# An antibody Fv against an AlpA family phage regulatory protein

The binder covered a surface of an AlpA family phage regulatory protein from Burkholderiaceae made up of a proline-containing loop near the N terminus, a central helical stretch with the loop that follows it, and part of a helix near the C terminus.

Target sequence: MATKVAIAQPAGGASLPTPEALPADGFTRWSGLKAFVPFSRETLRKRELEGRFPRRVHLGSARCAAWPNREIHRWLSDPAGYRAPEAA

Starting Fv: VH: EVQLVESGGGLVKPGGSLRLSCAASGYTFSSYGIHWVRQAPGKGLEWIGYIMTFADIAHYNEKFKTRFTISVDKAKNSAYLQMNSLRAEDTAVYYCTRYDFALIALDYWGQGTLVTVSS VL: DIQMTQSPSSLSASVGDRVTITCRASEDIDDRLAWYQQKPGKVPKLLIYDASSLQTGVPSRFSGTGSGTDYTLTISSLQPEDVATYFCQQLNAFSSTFGQGTKLEIK

Here is the predicted structure of the unmutated complex.
């Protein structure tokens, strides 16, 4: 699934970093997030509203919802203890 | 070509330990997960656990969590299954398999390595 | 723990028959369901992922349906090479479970 990675890698000349299923930076849509969460999209929304899962952002349009990879990584490392940052 | 090759199986006495290796090749290791699955002779498939190779995070079937440990060495494109306190019922063929996060499925399987736990 | 109950445990059918195999999850698994074929003496092979999507290289006579807790694998016209044991598997981010398997034979 390297092609689902949101962050483009540099081409030519330079040594490319090894692609990861979930890059450290960038954003992941639901289709790429489903493998990393144990619950439905409906349950994800509930946890998100409670601050127990990373908050989605909209990239360009309302239909382009995605989650920040940095926050997904924070959640993966401690799902029970995760708390979303306060909205600024 | 994608290949997964298990090794390290063999005969071991009850109470013993064994480490299985899974050498992966032909694909970008950190883009996929690795599952361990076993099959006792003449029986079905039993899930042991898996590891998110990119994050070094493993999850286990509760049945095995106290005795088995899954790890990876990304530099060697390899995964490992450490099995401790082995019992006769652990006799099985052990498979490593590639987990495709986009499919949410196990798309490539190794040939398996036989572990026999017997006095 | 999510339990997967697969039925029937064995099945005998004729070439050309339509074959169905069912898998029931103890809770809603949100289409996180794969089907595998294991021919005698061989390793398992992925047939269906995401409940209904056909893996590359798998003949179109295989299909998957279902949602929630109830899922079905269908072979529309059984062929001799389809003799195998079939397994369903649920896969979420924290755990996975296989069904018990269905041994399919040709009459």
């Amino acid at each position: 699934m390297a092609t689902k990675v949101a962050i483009a890698q540099p081409a030519g000349g330079a040594s490319l970093p090894t692609p990861e299923a979930l890059p450290a930076d960038g954003f992941t849509r639901w289709s790429g997030l489903k493998a990393f969460v144990p619950f439905s999209r409906e349950t994800l929304r509930k946890r998100e509203l409670e601050g127990r899962f990373p908050r989605r952002v909209h990239l360009g349009s309302a239909r382009c919802a995605a989650w920040p990879n940095r926050e997904i990584h924070r959640w993966l490392s401690d799902p029970a203890g995760y708390r979303a940052p306060e909205a600024a | 070509e994608v290949q997964l090759v298990e090794s390290g199986g063999g005969l071991v006495k009850p109470g013993g330990s064994l480490r299985l290796s899974c050498a992966a090749s032909g694909y970008t290791f950190s883009s996929y997960g690795i599952h361990w699955v076993r099959q006792a002779p003449g029986k079905g498939l039993e899930w042991i656990g898996y590891i998110m190779t990119f994050a070094d995070i493993a999850h286990y079937n509760e049945k095995f969590k106290t005795r088995f440990t899954i790890s990876v060495d990304k530099a060697k494109n390899s995964a490992y299954l450490q099995m401790n306190s082995l019992r006769a019922e652990d006799t099985a063929v052990y498979y490593c398999t590639r987990y495709d996060f986009a499919l949410i499925a196990l798309d490539y399987w190794g040939q398996g390595t036989l572990v026999t736990v017997s006095s | 723990d999510i339990q997967m109950t697969q039925s029937p445990s064995s099945l005998s059918a004729s070439v050309g028959d339509r074959v169905t195999i069912t898998c029931r999850a103890s809770e809603d698994i949100d289409d996180r369901l794969a089907w595998y074929q294991q021919k005698p003496g061989k390793v398992p092979k992925l047939l269906i992922y995401d409940a209904s999507s056909l893996q590359t290289g798998v003949p179109s006579r295989f299909s998957g349906t279902g949602s929630g807790t109830d899922y079905t694998l269908t072979i529309s016209s059984l062929q001799p090479e389809d003799v195998a044991t079939y397994f369903c598997q649920q896969l979420n981010a924290f755990s996975s479970t296989f069904g018990q398997g269905t041994k399919l034979e040709i009459k």

All structures and binding effects described here were predicted by computation, and none was measured in a laboratory. Heavy- and light-chain residues carry the prefixes H: and L: and are numbered sequentially along each chain, while target residues have no prefix. Each step mutated the working design, the best one found up to that point, and was compared with it.

## The loops around K34 and F36

Step 1, H:I104Y/L:R32G, was predicted to bind much more weakly. H:I104 in CDR-H3 had rested against K34 and A35, while L:R32 in CDR-L1 had lain along K34 and hydrogen-bonded to the backbone of K34, V37 and F39. The variant could not be placed reliably on the target. Glycine has no side chain to make those bonds, and tyrosine may have been too bulky, but the two effects were not separated.

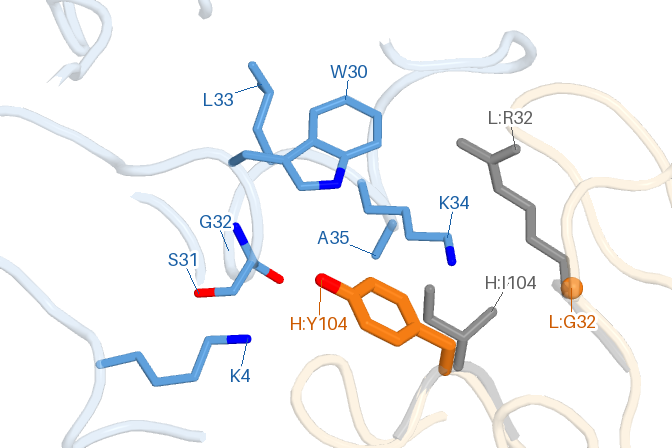
H:I104Y/L:R32G is laid onto the earlier pose near W30, K34 and A35, with old side chains in gray, new ones in orange and target residues in blue. These views use one predicted model apiece and draw its polar contacts as dashes; some don't hold up in repeat predictions, and the text doesn't count them.

In step 2, H:M52I/L:R32Q was expected to hurt considerably. H:M52 in CDR-H2 had contacted F36 and L76, and the variant had no dependable binding geometry. Glutamine can donate hydrogen bonds but lacks the reach and charge of arginine. The branched isoleucine may also have fitted less well than flexible methionine.

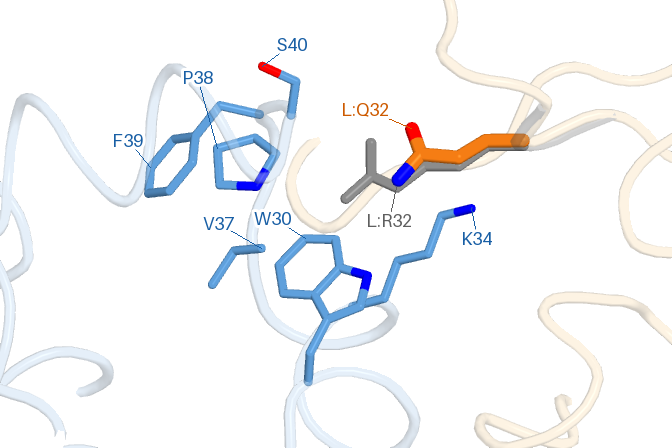
L:R32Q is overlaid on the earlier pose beside K34, V37 and F39.

The single mutation H:D100N, in step 3, was predicted to bind more tightly and entered the working design. Neither residue at this CDR-H3 position made steady contact with the target, so the contacts did not explain the gain. Removing a negative charge may have affected the loop or its electrostatic surroundings.

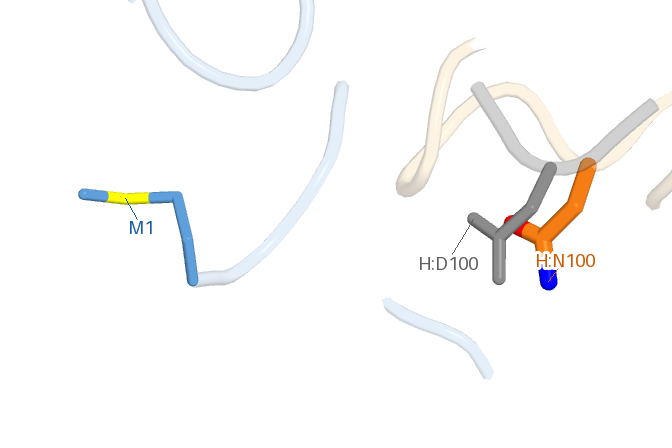
H:D100N is shown with target residue M1.

Step 4 introduced H:F54K, which was expected to hurt severely. The CDR-H2 phenylalanine had sat among E20, A21, L22, F36 and H73, whereas lysine touched only A21. The binder shifted, and H:S30 and H:S31 lost their backbone hydrogen bonds to A21 and P19. New bonds from H:Y99 and L:A93 to the A35 backbone did not compensate. A slender, charged side chain was probably a poor substitute for a ring in this partly aromatic site.

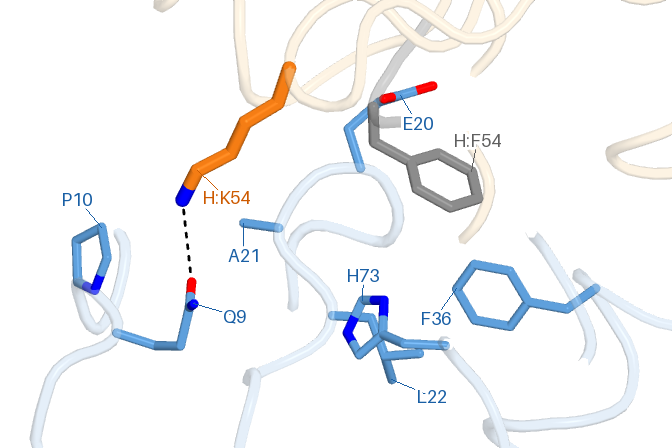
H:F54K is shown with E20, A21, L22, F36 and H73.

## The flanks of the site

Tighter binding was predicted for step 5, H:S31N/L:D28N/L:N92L, and all three mutations were carried forward. In CDR-H1, H:N31 lay against E20 where serine had bonded to the P19 backbone. L:N28 grazed S40, which the aspartate had not steadily reached. In CDR-L3, leucine kept the contact with P38, offering a nonpolar partner for the proline ring.

Nearby, L:D30 gained contact with W30 and a hydrogen bond to the R41 backbone, and L:A93 formed a backbone-to-backbone bond with V37. H:S30 lost its hold on E20 and A21. The closer light-chain fit may have outweighed that loss, although no one mutation could be credited.

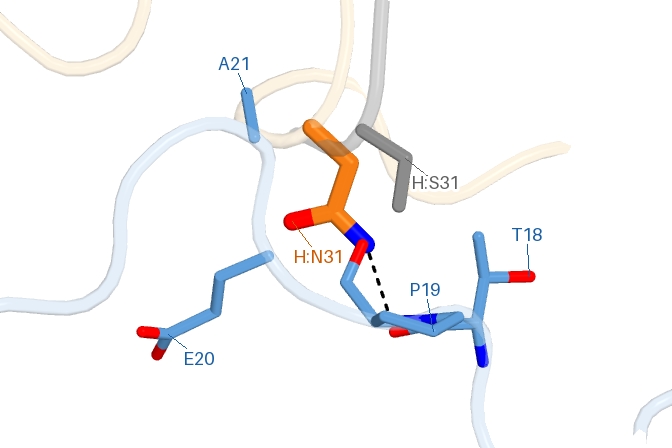
H:S31N is shown beside P19, E20 and A21.

H:G33A/H:I57L, the pair in step 6, was expected to help and joined the working design. H:I57 in CDR-H2 had by then only skimmed L76 and S77, while leucine settled against L76, plausibly because its branching suited that hydrophobic surface. H:33 had no steady target contact before or after. Alanine may have stiffened CDR-H1, but neither mutation was tested alone.

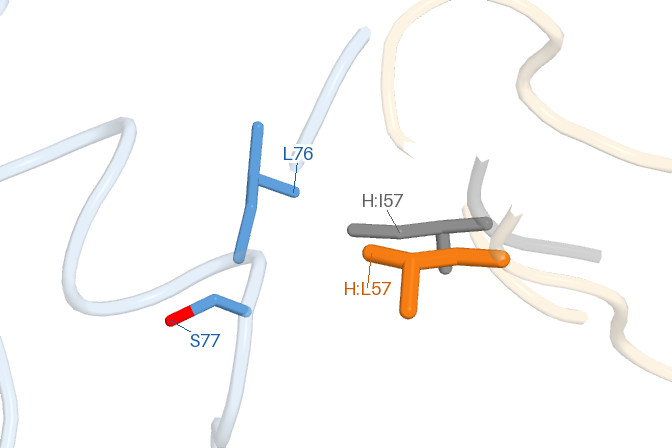
H:I57L is shown next to L76 and S77.

## The F36–P38 stretch and its surroundings

For step 7, L:A93S, the prediction was much weaker binding. The CDR-L3 alanine had nestled against F36 and V37 while bonding to the V37 backbone, and with serine the position of the binder became uncertain. The added hydroxyl was probably hard to accommodate in a close, nonpolar contact.

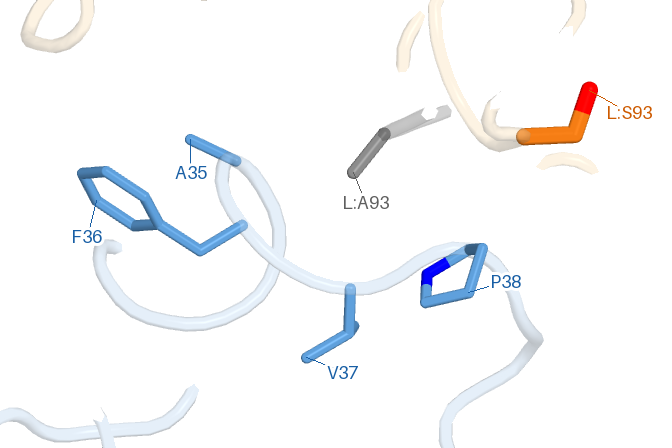
L:A93S is superimposed on the earlier pose beside F36, V37 and P38.

Step 8 combined H:N31F/H:F54V and was expected to hurt badly. In the working design, H:N31 had lain against E20 and bonded to its backbone, and H:F54 had contacted P19, F36 and H73. Both replacements merely brushed E20, the binder moved, and L:F94 lost P79, although L:D30 picked up S40. Phenylalanine has no side-chain hydrogen-bond donor, and valine was probably too short to fill the space left by the ring. Either could have contributed.

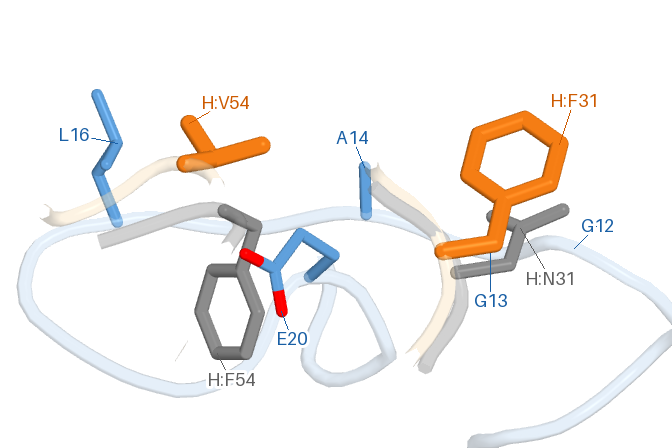
H:N31F/H:F54V is shown near L16 and E20, with the old binder laid onto the new pose.

With L:A93F, step 9 was predicted to bind far more weakly. The ring reached P38 and L76 as well as F36 and V37, but the backbone bond to V37 disappeared. As the binder shifted, H:F54 lost F36 and H73, and H:F101 lost A35. The extra bulk apparently displaced contacts elsewhere. Together with step 7, this suggested that L:93 needed a side chain both small and nonpolar.

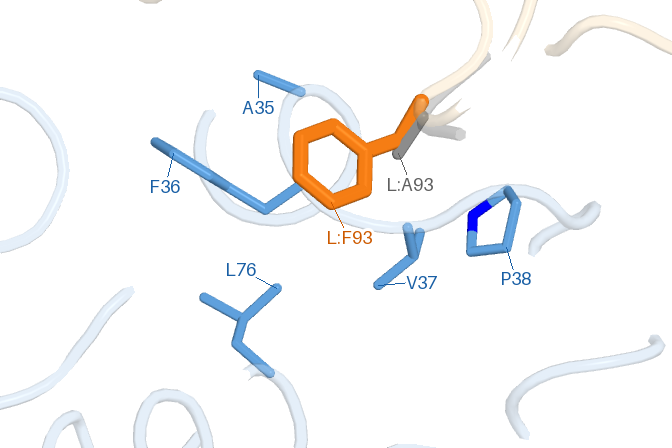
L:A93F is shown with F36, V37, P38 and L76.

A large loss of affinity was predicted for step 10, L:D30A/L:D50L/L:L92F. L:D30 had touched W30 and hydrogen-bonded to K34 and R41, L:D50 in CDR-L2 had formed a salt bridge with K34, and L:L92 had covered P38 and F39. No trustworthy complex emerged for the variant. Removing two carboxylates near basic target residues was a plausible cause, though the larger ring at L:92 could also have interfered.

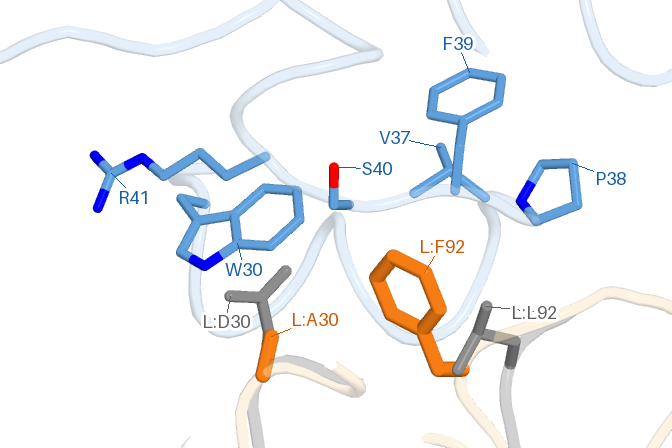
L:D30A and L:L92F are laid onto the earlier pose near W30, P38, F39 and R41.

H:F54M/L:F94V, in step 11, was expected to hurt greatly. H:F54 had contacted P19, F36 and H73, and L:F94 had spanned P38, W75, L76 and P79. Without these rings, the binding arrangement was unresolved. Both replacements were hydrophobic, suggesting that size or aromatic shape also mattered at one or both positions.

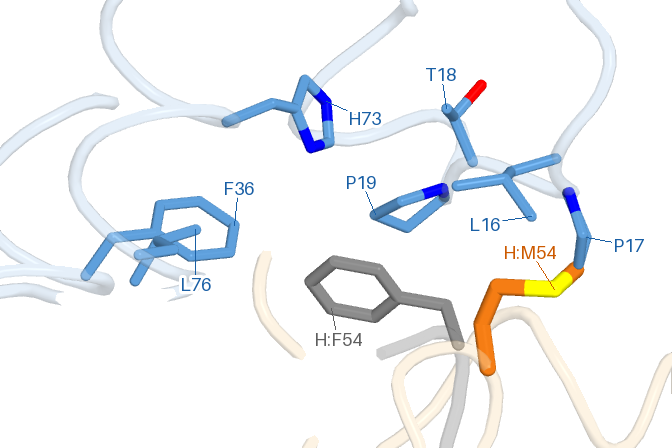
H:F54M is overlaid on the earlier pose among P19, F36, H73 and L76.

## CDR-L3 and the heavy-chain periphery

Step 12, H:S30D/L:L92Y/L:F94M, was predicted to bind much more weakly. H:S30 had only grazed P17 and P19, whereas L:L92 and L:F94 had both rested on P38, reaching toward F39 and W75 respectively. The variant could not be positioned with confidence. Enlarging one CDR-L3 side chain while removing the ring from the other may have spoiled the fit, and the new charge at H:30 was not assessed separately.

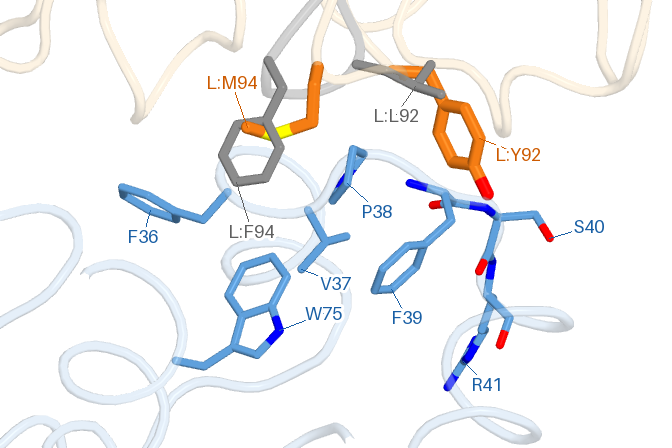
L:L92Y and L:F94M are superimposed on the earlier pose around P38, F39 and W75.

In step 13, H:Y99N/L:L92P was expected to hurt substantially. H:Y99 in CDR-H3 had made only marginal contact with A35, while L:L92 had lain over P38 and F39. The variant had no reliable placement. Proline restricts the backbone and may have distorted CDR-L3 next to the bond between L:A93 and V37. The tyrosine might also have supported the shape of its own loop.

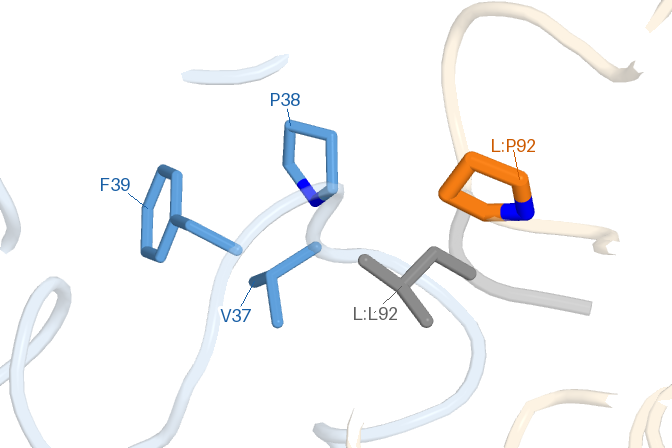
L:L92P is shown with V37, P38 and F39.

Far weaker binding was predicted for H:L57W/L:F94E in step 14. H:L57 and L:F94 had both contacted L76, the latter also reaching P38, W75 and P79, and how the variant met the target remained unclear. Glutamate would bring a charge to a hydrophobic patch, and tryptophan may have crowded the neighboring space.

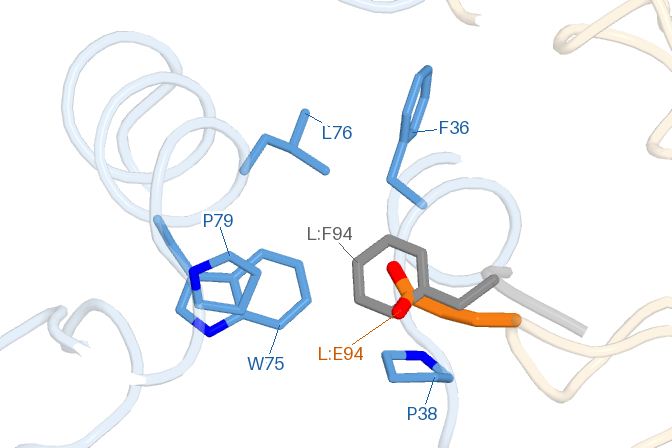
L:F94E is laid onto the earlier pose beside P38, W75, L76 and P79.

Step 15, H:L57I/H:Y99F/L:L92N, was expected to hurt by a wide margin. Two of these mutations restored starting residues. Isoleucine still met L76 and H:F99 brushed A35 as tyrosine had, but L:N92 kept only P38 and lost F39. Although L:A93 gained P38, it lost its backbone bond to V37, while L:D30 left W30 and L:F94 left L76. This partly reversed step 5 and was consistent with leucine at L:92 helping to seat the light chain, without isolating that effect.

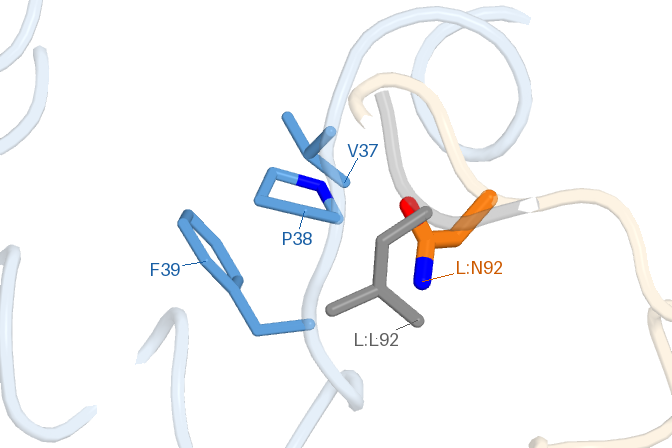
L:L92N is shown beside V37, P38 and F39.

## CDR-L1 and CDR-H3 at the K34–F36 helix

L:R32N alone, in step 16, was predicted to bind far more weakly. The arginine had bonded to the backbone of K34, V37 and F39, and the asparagine variant yielded no credible complex. This isolated a position that steps 1 and 2 had changed only in combination. All three replacements were shorter and uncharged, suggesting a need for the long reach and multiple donors of arginine.

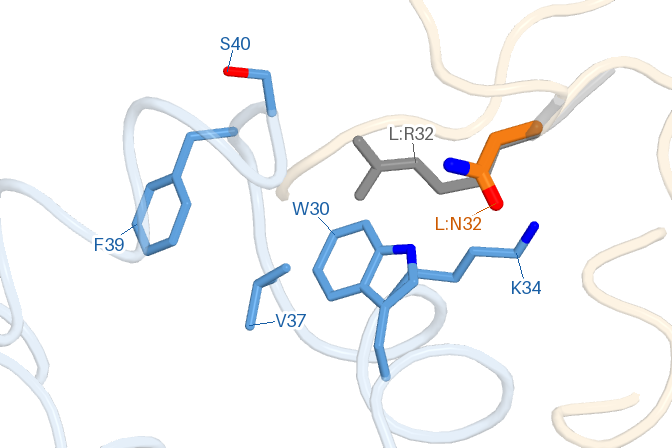
L:R32N is overlaid on the earlier pose near K34, V37 and F39.

Step 17, H:F101L, was expected to hurt. Leucine retained the phenylalanine's contacts with A21, A35 and F36 and added P10 and G12. However, the binder shifted: L:A93 gained P38, but H:F54 lost F36 and H73, and L:F94 lost W75. The CDR-H3 ring probably helped to set an orientation that suited the other aromatic residues.

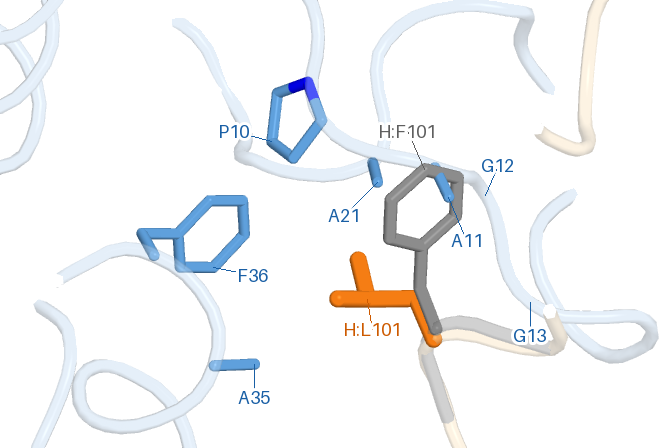
H:F101L is shown with P10, G12, A21, A35 and F36, with the old binder laid onto the new pose.

## The resulting design and the target's preferences

The best design was the one reached in step 6, carrying H:S31N/H:G33A/H:I57L/H:D100N/L:D28N/L:N92L. It was predicted to bind much more tightly than the starting Fv, and its interface was modelled with confidence.

Final Fv: VH: EVQLVESGGGLVKPGGSLRLSCAASGYTFSNYAIHWVRQAPGKGLEWIGYIMTFADLAHYNEKFKTRFTISVDKAKNSAYLQMNSLRAEDTAVYYCTRYNFALIALDYWGQGTLVTVSS VL: DIQMTQSPSSLSASVGDRVTITCRASENIDDRLAWYQQKPGKVPKLLIYDASSLQTGVPSRFSGTGSGTDYTLTISSLQPEDVATYFCQQLLAFSSTFGQGTKLEIK

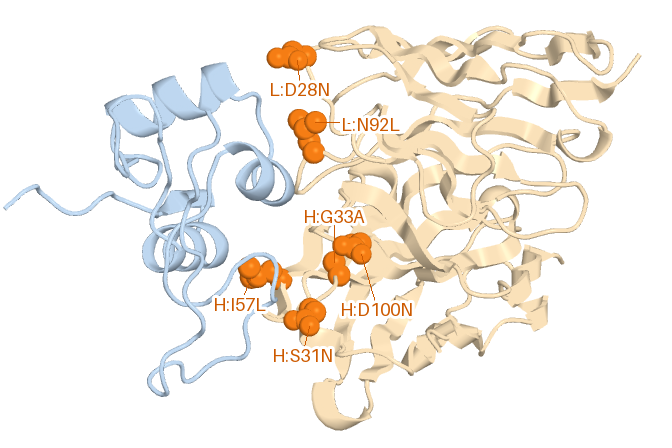
The whole final complex is shown with the target in pale blue, the binder in pale orange and side chains that differ from the start as orange spheres.

The predictions favored a binder that combined hydrogen bonds to the K34–R41 backbone with closely fitted nonpolar side chains. Single mutations gave the clearest support to arginine at L:32 for that backbone, alanine at L:93 against F36 and V37, and phenylalanines at H:54 and H:101 around F36.

Evidence from combined mutations was less direct. It favored phenylalanine at L:94 over P38, W75, L76 and P79, leucines at L:92 and H:57, and aspartates at L:30 and L:50 near R41 and K34. Asparagine at H:31 beside E20, methionine at H:52 against L76 and isoleucine at H:104 against K34 and A35 completed the interface. Away from direct contact, asparagine was preferred to aspartate at H:100.

The predictions argued against shortening L:R32, adding polarity or bulk at L:93, placing charges on the hydrophobic patches, and exchanging the contacting phenylalanines for nonaromatic residues. Extra contacts at one position were of little value when they drew the rest of the binder out of place.